User: Which surface does this 91-residue minibinder cover on its target, an RNA 2',3'-cyclic phosphodiesterase from Pseudomonadota?

Target: MTPVTTPLPATPTQRLFFALWPPAELSRELHRLAGNALRGGAGRRVAPENIHLTLAFLGSVNASFRECAEQAATAIRATSFTLMLEQMGYWPKPGILWAGPNQTPSLLIQLVQELNAGLVACGYDAEKRPYAAHLTLARKTHLHNAVASMEPRAWEINRFHLVRSHTHAGGARYEILRSWPLNSPAA

Starting binder: GKDLLSDAEKEKYLAEVKKLFDAFRKKFEKKNGPSKELSDQLDRFEKALSFFLKHNKISKKQLEKQRKAIERALAEMEEFFAAVMKARKAA

In silico complex, binder last:
Amino acid sequence: MTPVTTPLPATPTQRLFFALWPPAELSRELHRLAGNALRGGAGRRVAPENIHLTLAFLGSVNASFRECAEQAATAIRATSFTLMLEQMGYWPKPGILWAGPNQTPSLLIQLVQELNAGLVACGYDAEKRPYAAHLTLARKTHLHNAVASMEPRAWEINRFHLVRSHTHAGGARYEILRSWPLNSPAA
Amino acid sequence: GKDLLSDAEKEKYLAEVKKLFDAFRKKFEKKNGPSKELSDQLDRFEKALSFFLKHNKISKKQLEKQRKAIERALAEMEEFFAAVMKARKAA
Repeated sequence: MTPVTTPLPATPTQRLFFALWPPAELSRELHRLAGNALRGGAGRRVAPENIHLTLAFLGSVNASFRECAEQAATAIRATSFTLMLEQMGYWPKPGILWAGPNQTPSLLIQLVQELNAGLVACGYDAEKRPYAAHLTLARKTHLHNAVASMEPRAWEINRFHLVRSHTHAGGARYEILRSWPLNSPAA
Repeated sequence: GKDLLSDAEKEKYLAEVKKLFDAFRKKFEKKNGPSKELSDQLDRFEKALSFFLKHNKISKKQLEKQRKAIERALAEMEEFFAAVMKARKAA
């Protein structure tokens, strides 16, 4: 009996990103606000459990890169902060309804910069566009009216996450792989 | 691969990056004044790079991409910290 040889599988990859994840109550409120905003048009709301703020998108990466990225994240000594969600906006070309701060807090900018530096050390080719802190609330959005204002919402940022994306036709599913605490400002 | 850096080549590259970071910091401080936060961030960046090079194989092509990404990261740090220093002086 002659054995059949099968090629070894390619090195597995995972679609990964770093993110902040709102508490469930805030996510449900943002989901509701998105529903109100979409009343004048079309769009698909992001499910409450999927609402997040991306810090860095890694794309499809292998285990060696993931290990380096986790070491970079572990080395971060950024301080916890409050992110004030103060505006809703709409980007017509990508069809994105979003929420975000009026001004990105300096501690969030530093977290993103420090994370990007560690990832660059891993061979990551950092995004060339300026960082725009936002939470996507709906996609494929066509709004007929101006986006309504929102009352400010405080979001206490005490940790960040490495997340795996499972993207399928019609949606995405997310899996938090690891979390890192941020340091207390009082310490 | 045949283009992988030797340990000696990695050490030489790390020394070049350290010189780049030192030159960047001195130029920034001459223009804007000293910043402990910038210096601390550069120190952490250097430590992360040293750790990566010690624990990973890297090709000459990957090295070129990394060097360009480092230069972009420094430009972003300059823009951010220059704005912070300007705001401190205006206060």

Expert: Its second and third helices cover two target helices, around Q71 and from S106 to C122, plus the loop running on to K128. All structures and outcomes here are computed, not measured.

User: Binder E76, in helix 3, hydrogen-bonds through its backbone to target Q113. Would you expect E76->S to destabilise the complex?

Expert: No, the complex is likely stabilised. Serine keeps the backbone bond, and binder F45 gains contact with target A121. A small, neutral side chain may fit more easily here. This becomes the best design so far.

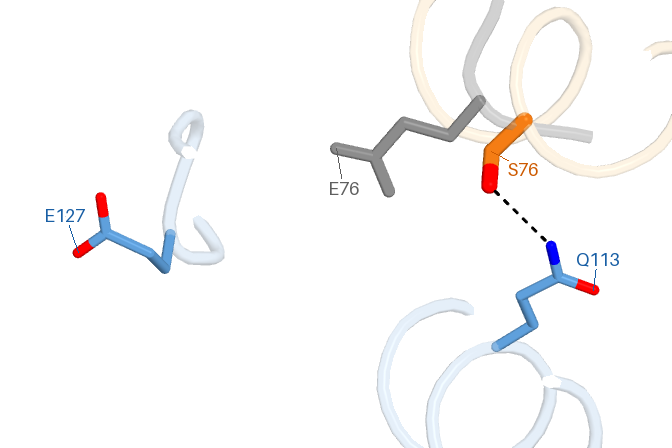
E76->S near target Q113 and E127, with the old side chain gray, the new one orange and target residues blue. Dashes in these pictures mark polar contacts in a single prediction; the text counts only contacts that most of the models share.

User: Binder Q66, in helix 3, hydrogen-bonds to the backbone of target V120 and A121. Would Q66->R be expected to raise or lower binding?

Expert: Lower it sharply, most likely. The mutant has no reliable pose. Arginine may be too long for a spot so close to the target backbone.

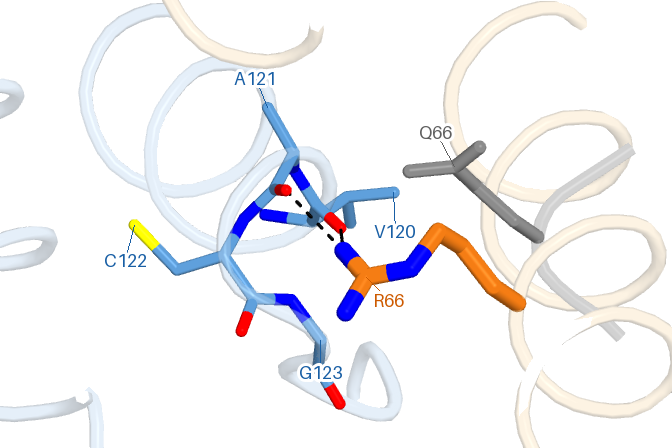
Q66->R beside target V120, A121, C122 and G123.

User: Binder S76 bonds to target Q113, while F80, a turn along, packs against target S106, I109, Q110 and Q113. Does S76->L/F80->Y loosen the modelled hold?

Expert: Yes, the predicted hold is reduced. No convincing pose emerges. Both swaps add bulk, so crowding is plausible, but either could be responsible.

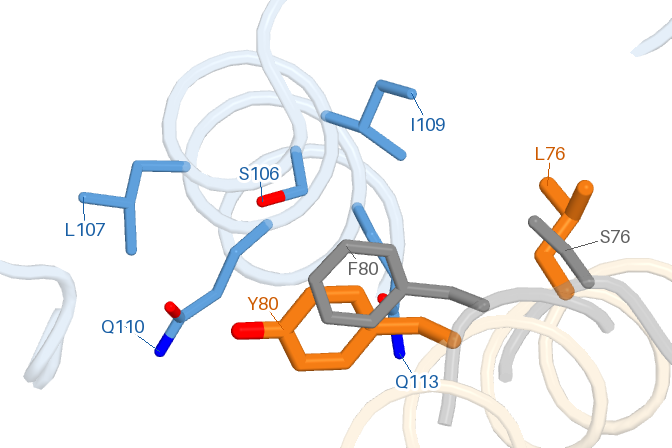
S76->L/F80->Y with target S106, I109, Q110 and Q113.

User: Binder A73, in helix 3, has no lasting target contact. Would you expect A73->Q to destabilise the complex?

Expert: No, it is likely stabilised a great deal. Glutamine hydrogen-bonds to target Q113, including its backbone, and lies against N116 and A117. It seems to span a gap that alanine cannot, with an amide suited to these polar partners. The swap is kept.

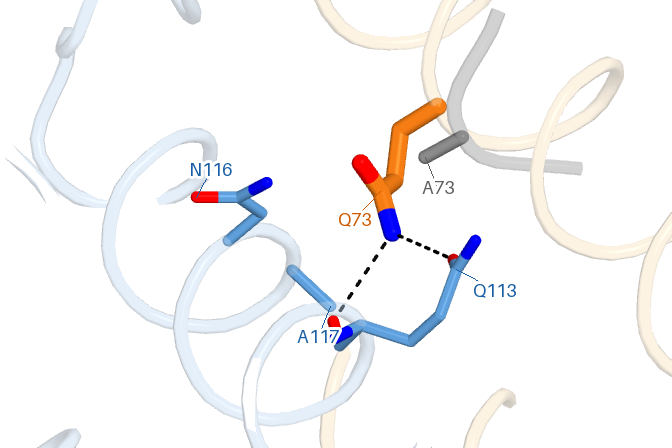
A73->Q with target Q113, N116 and A117.

User: Binder F45, in helix 2, rests on target A117, V120 and A121. Which way would F45->E move predicted binding?

Expert: Far down, most likely, and the model cannot place the binder confidently. Burying a carboxylate against this nonpolar patch is probably costly, as is losing the ring.

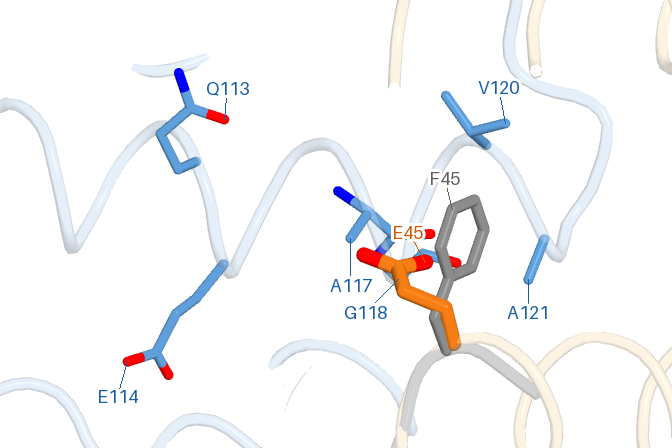
F45->E, laid onto the earlier design's pose, with target A117, V120 and A121.

User: In helix 2, binder R44 forms a salt bridge with target E114 and touches R77, while F51 lies against target Q71. Is R44->F/F51->Y expected to weaken the hold?

Expert: Yes, the predicted hold is much weaker. F44 moves onto target A75 and G118, and Y51 stays on Q71. I suspect the lost salt bridge, though the swaps aren't tested separately.

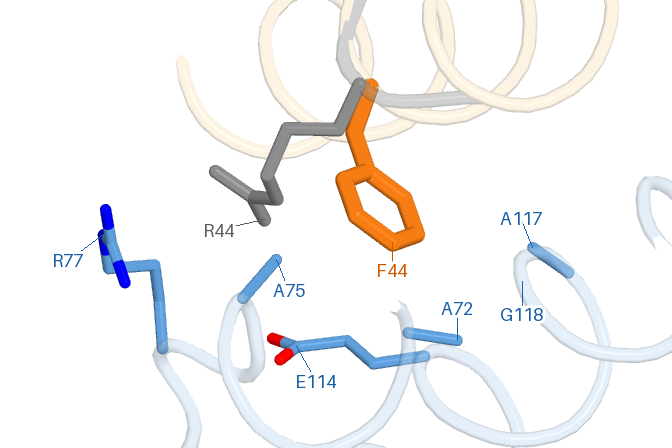
R44->F with target A75, R77, E114 and G118.

User: Binder F52, in helix 2, covers target C68, A121 and C122. Binder R72, in helix 3, pairs with target D125 but presses against the like-charged K128. Would F52->W/R72->K destabilise the modelled complex?

Expert: Yes, it is likely destabilised severely. Tryptophan keeps the packing and adds a hydrogen bond to the C122 backbone, while lysine loses D125 and only grazes K128. The larger ring may fit poorly, or lysine may keep the repulsion with little compensation.

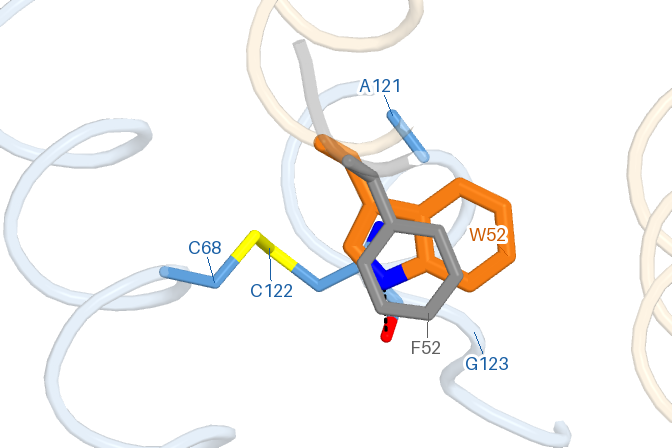
F52->W with target C68, A121 and C122.

User: Binder I70, in helix 3, just brushes target V120. Is I70->Y predicted to raise or lower binding?

Expert: Lower it greatly, most likely, with no dependable pose. The ring may crowd the interface or disturb the binder's own helix packing.

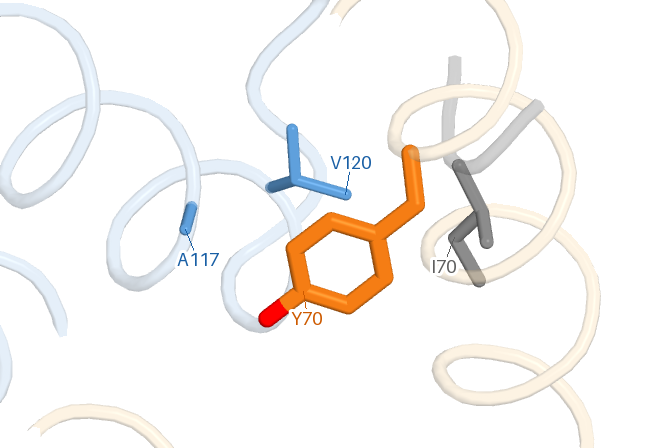
I70->Y near target A117 and V120.

User: In helix 2, binder D40 makes no consistent target contact, and L49 touches target A121. Does D40->G/L49->V reduce the computed hold?

Expert: No, the predicted hold becomes firmer. G40 stays clear of the target and V49 still meets A121. Binder F81 gains target Q110, while S76 loses its bond to Q113. The binder may settle a little differently, but the contacts credit neither swap alone. Both carry forward.

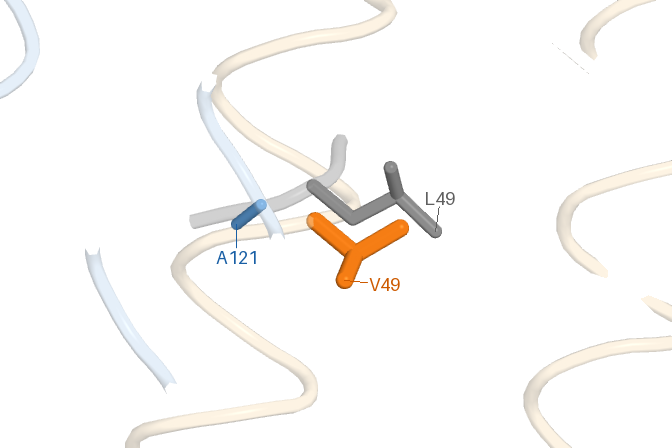
L49->V beside target A121.

User: Binder A69, in helix 3, sits against target V120. Would you expect A69->K to destabilise the complex?

Expert: Yes, likely by a wide margin. Lysine leaves V120, reaching target D125 and hydrogen-bonding to the G123 backbone, and binder N56 bonds to target S64. These additions apparently cannot replace alanine's snug nonpolar fit.

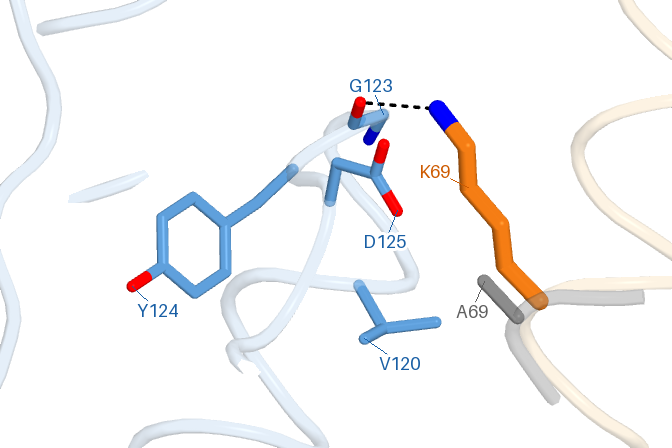
A69->K with target V120, G123, Y124 and D125.

User: In helix 3, binder K65 has no regular target partner, and F81 leans on target Q110. Would K65->E/F81->Y be expected to raise or lower binding?

Expert: Lower it substantially, most likely. E65 finds no partner and Y81 hardly reaches Q110, although binder Q41, F45 and Q73 gain contacts. Weaker packing or extra negative charge near target D125 could be the cause.

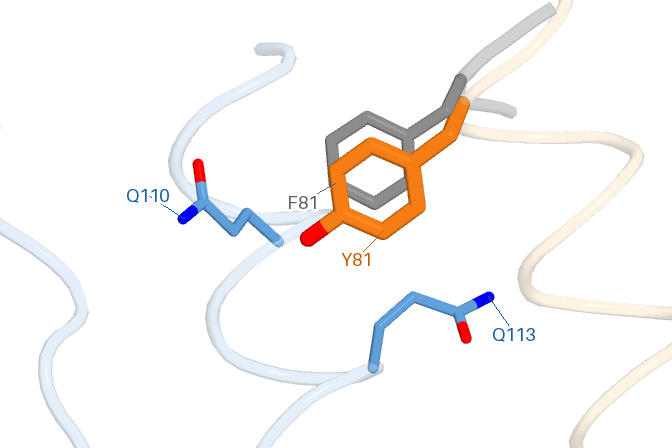
F81->Y with target Q110 and Q113.

User: Binder F80 still covers target S106, I109, Q110 and Q113. Does F80->M loosen the modelled hold?

Expert: Yes, the predicted hold drops steeply. Methionine misses S106 and binder F81 loses Q110, though binder Q73 and S76 gain bonds to Q113. A flat, rigid ring probably fills this surface better than a flexible chain.

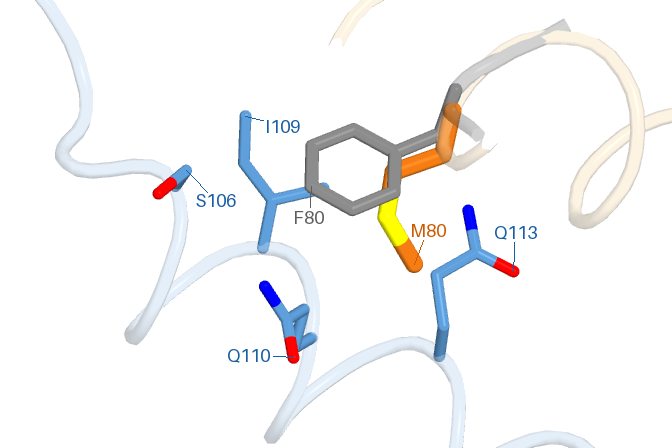
F80->M with target S106, I109, Q110 and Q113.

User: Binder Q73 bonds to the backbone of target Q113 and touches N116 and A117, while F81 meets target Q110. Would you expect Q73->I/F81->Y to destabilise the complex?

Expert: Yes, it is likely much less stable, despite added contacts from binder F45, Q66 and S76. Isoleucine packs against target N116, A117 and V120 but cannot replace the amide's hydrogen bond. Tyrosine only skims Q110 and Q113, and both mutants carrying Y81 fare poorly, so it may share the blame.

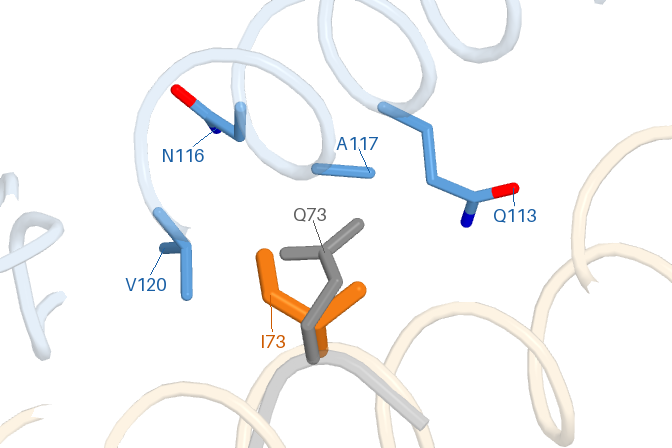
Q73->I with target Q113, N116, A117 and V120.

User: Binder A48, in helix 2, lightly touches target A121. Which way would A48->D move predicted binding?

Expert: Well down, most likely. Aspartate merely grazes target G118 and A121, and binder F81 loses Q110. The charge probably sheds water without finding a partner.

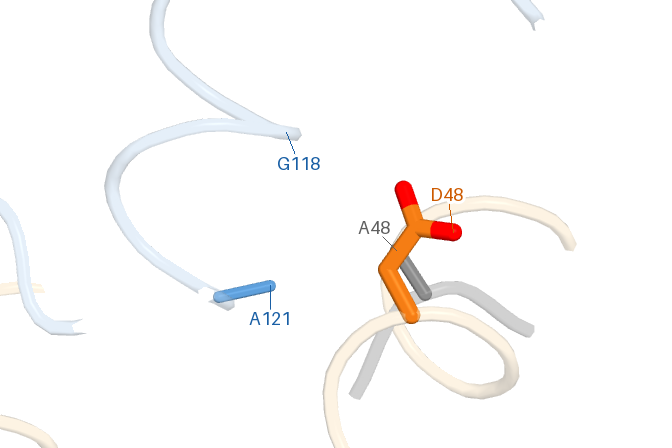
A48->D near target G118 and A121.

User: Binder K47, in helix 2, has no persistent target contact. Is K47->A expected to reduce the hold?

Expert: No, the predicted hold is about the same. Alanine makes no contact either, so the position probably faces solvent. The best design so far keeps its lysine.

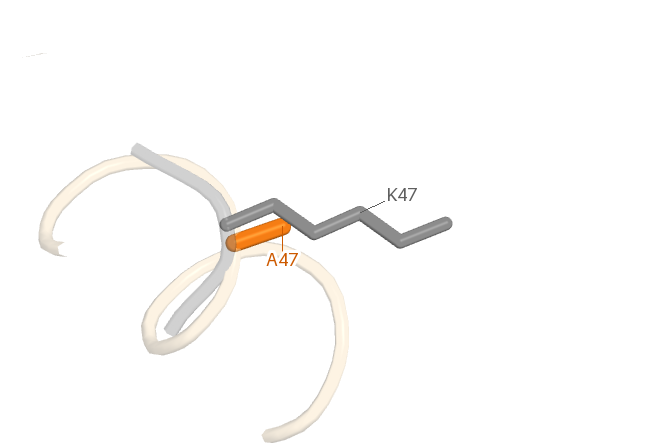
K47->A, with no target residue close enough to draw.

User: Binder Q66 now bonds to the backbone of target A121, and R72 still pairs with target D125 beside K128. Would Q66->H/R72->M destabilise the modelled complex?

Expert: No, it is likely stabilised. Histidine bonds to the backbone of both V120 and A121. Methionine gives up the salt bridge but packs against A126 and K128 without charge repulsion. Binder F45, F51 and N56 also gain contacts with target A121, C68 and S64, respectively. Either swap could explain the improvement, and both are kept.

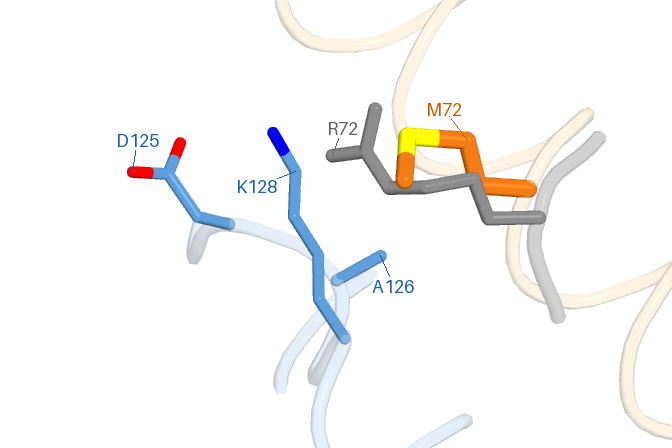
R72->M with target D125, A126 and K128.

User: Which design comes out best overall?

Expert: The one carrying D40->G/L49->V/Q66->H/R72->M/A73->Q/E76->S. It has a confidently modelled interface and is predicted to bind far better than the start.

Final binder: GKDLLSDAEKEKYLAEVKKLFDAFRKKFEKKNGPSKELSGQLDRFEKAVSFFLKHNKISKKQLEKHRKAIEMQLASMEEFFAAVMKARKAA

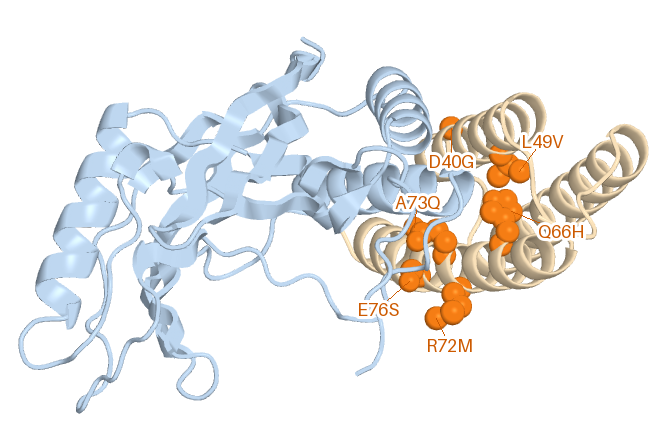
The final complex, target pale blue and binder pale orange, with side chains that differ from the start as orange spheres.

User: What does this target want from a binder?

Expert: The predictions favor nonpolar cover for target A117, V120, A121 and C122, supplied by binder F45, V49 and F52, with F51 over target C68 and Q71. They also favor phenylalanine at binder 80, against target S106 to Q113.

Around that core, they favor hydrogen-bonding side chains of moderate length: binder Q73 for target Q113, the clearest single gain, and histidine or glutamine at binder 66 for the backbone at the end of that target helix. Small residues suit binder 48, 69 and 76. The best design also pairs binder R44 with target E114 and K65 with D125, and sets neutral M72 against target K128, though no mutant isolates those choices.

The predictions argue against acids at binder 45 and 48, long positive side chains at 66 and 69, and tyrosine at 70. Extra hydrogen bonds do not reliably make up for disturbed packing.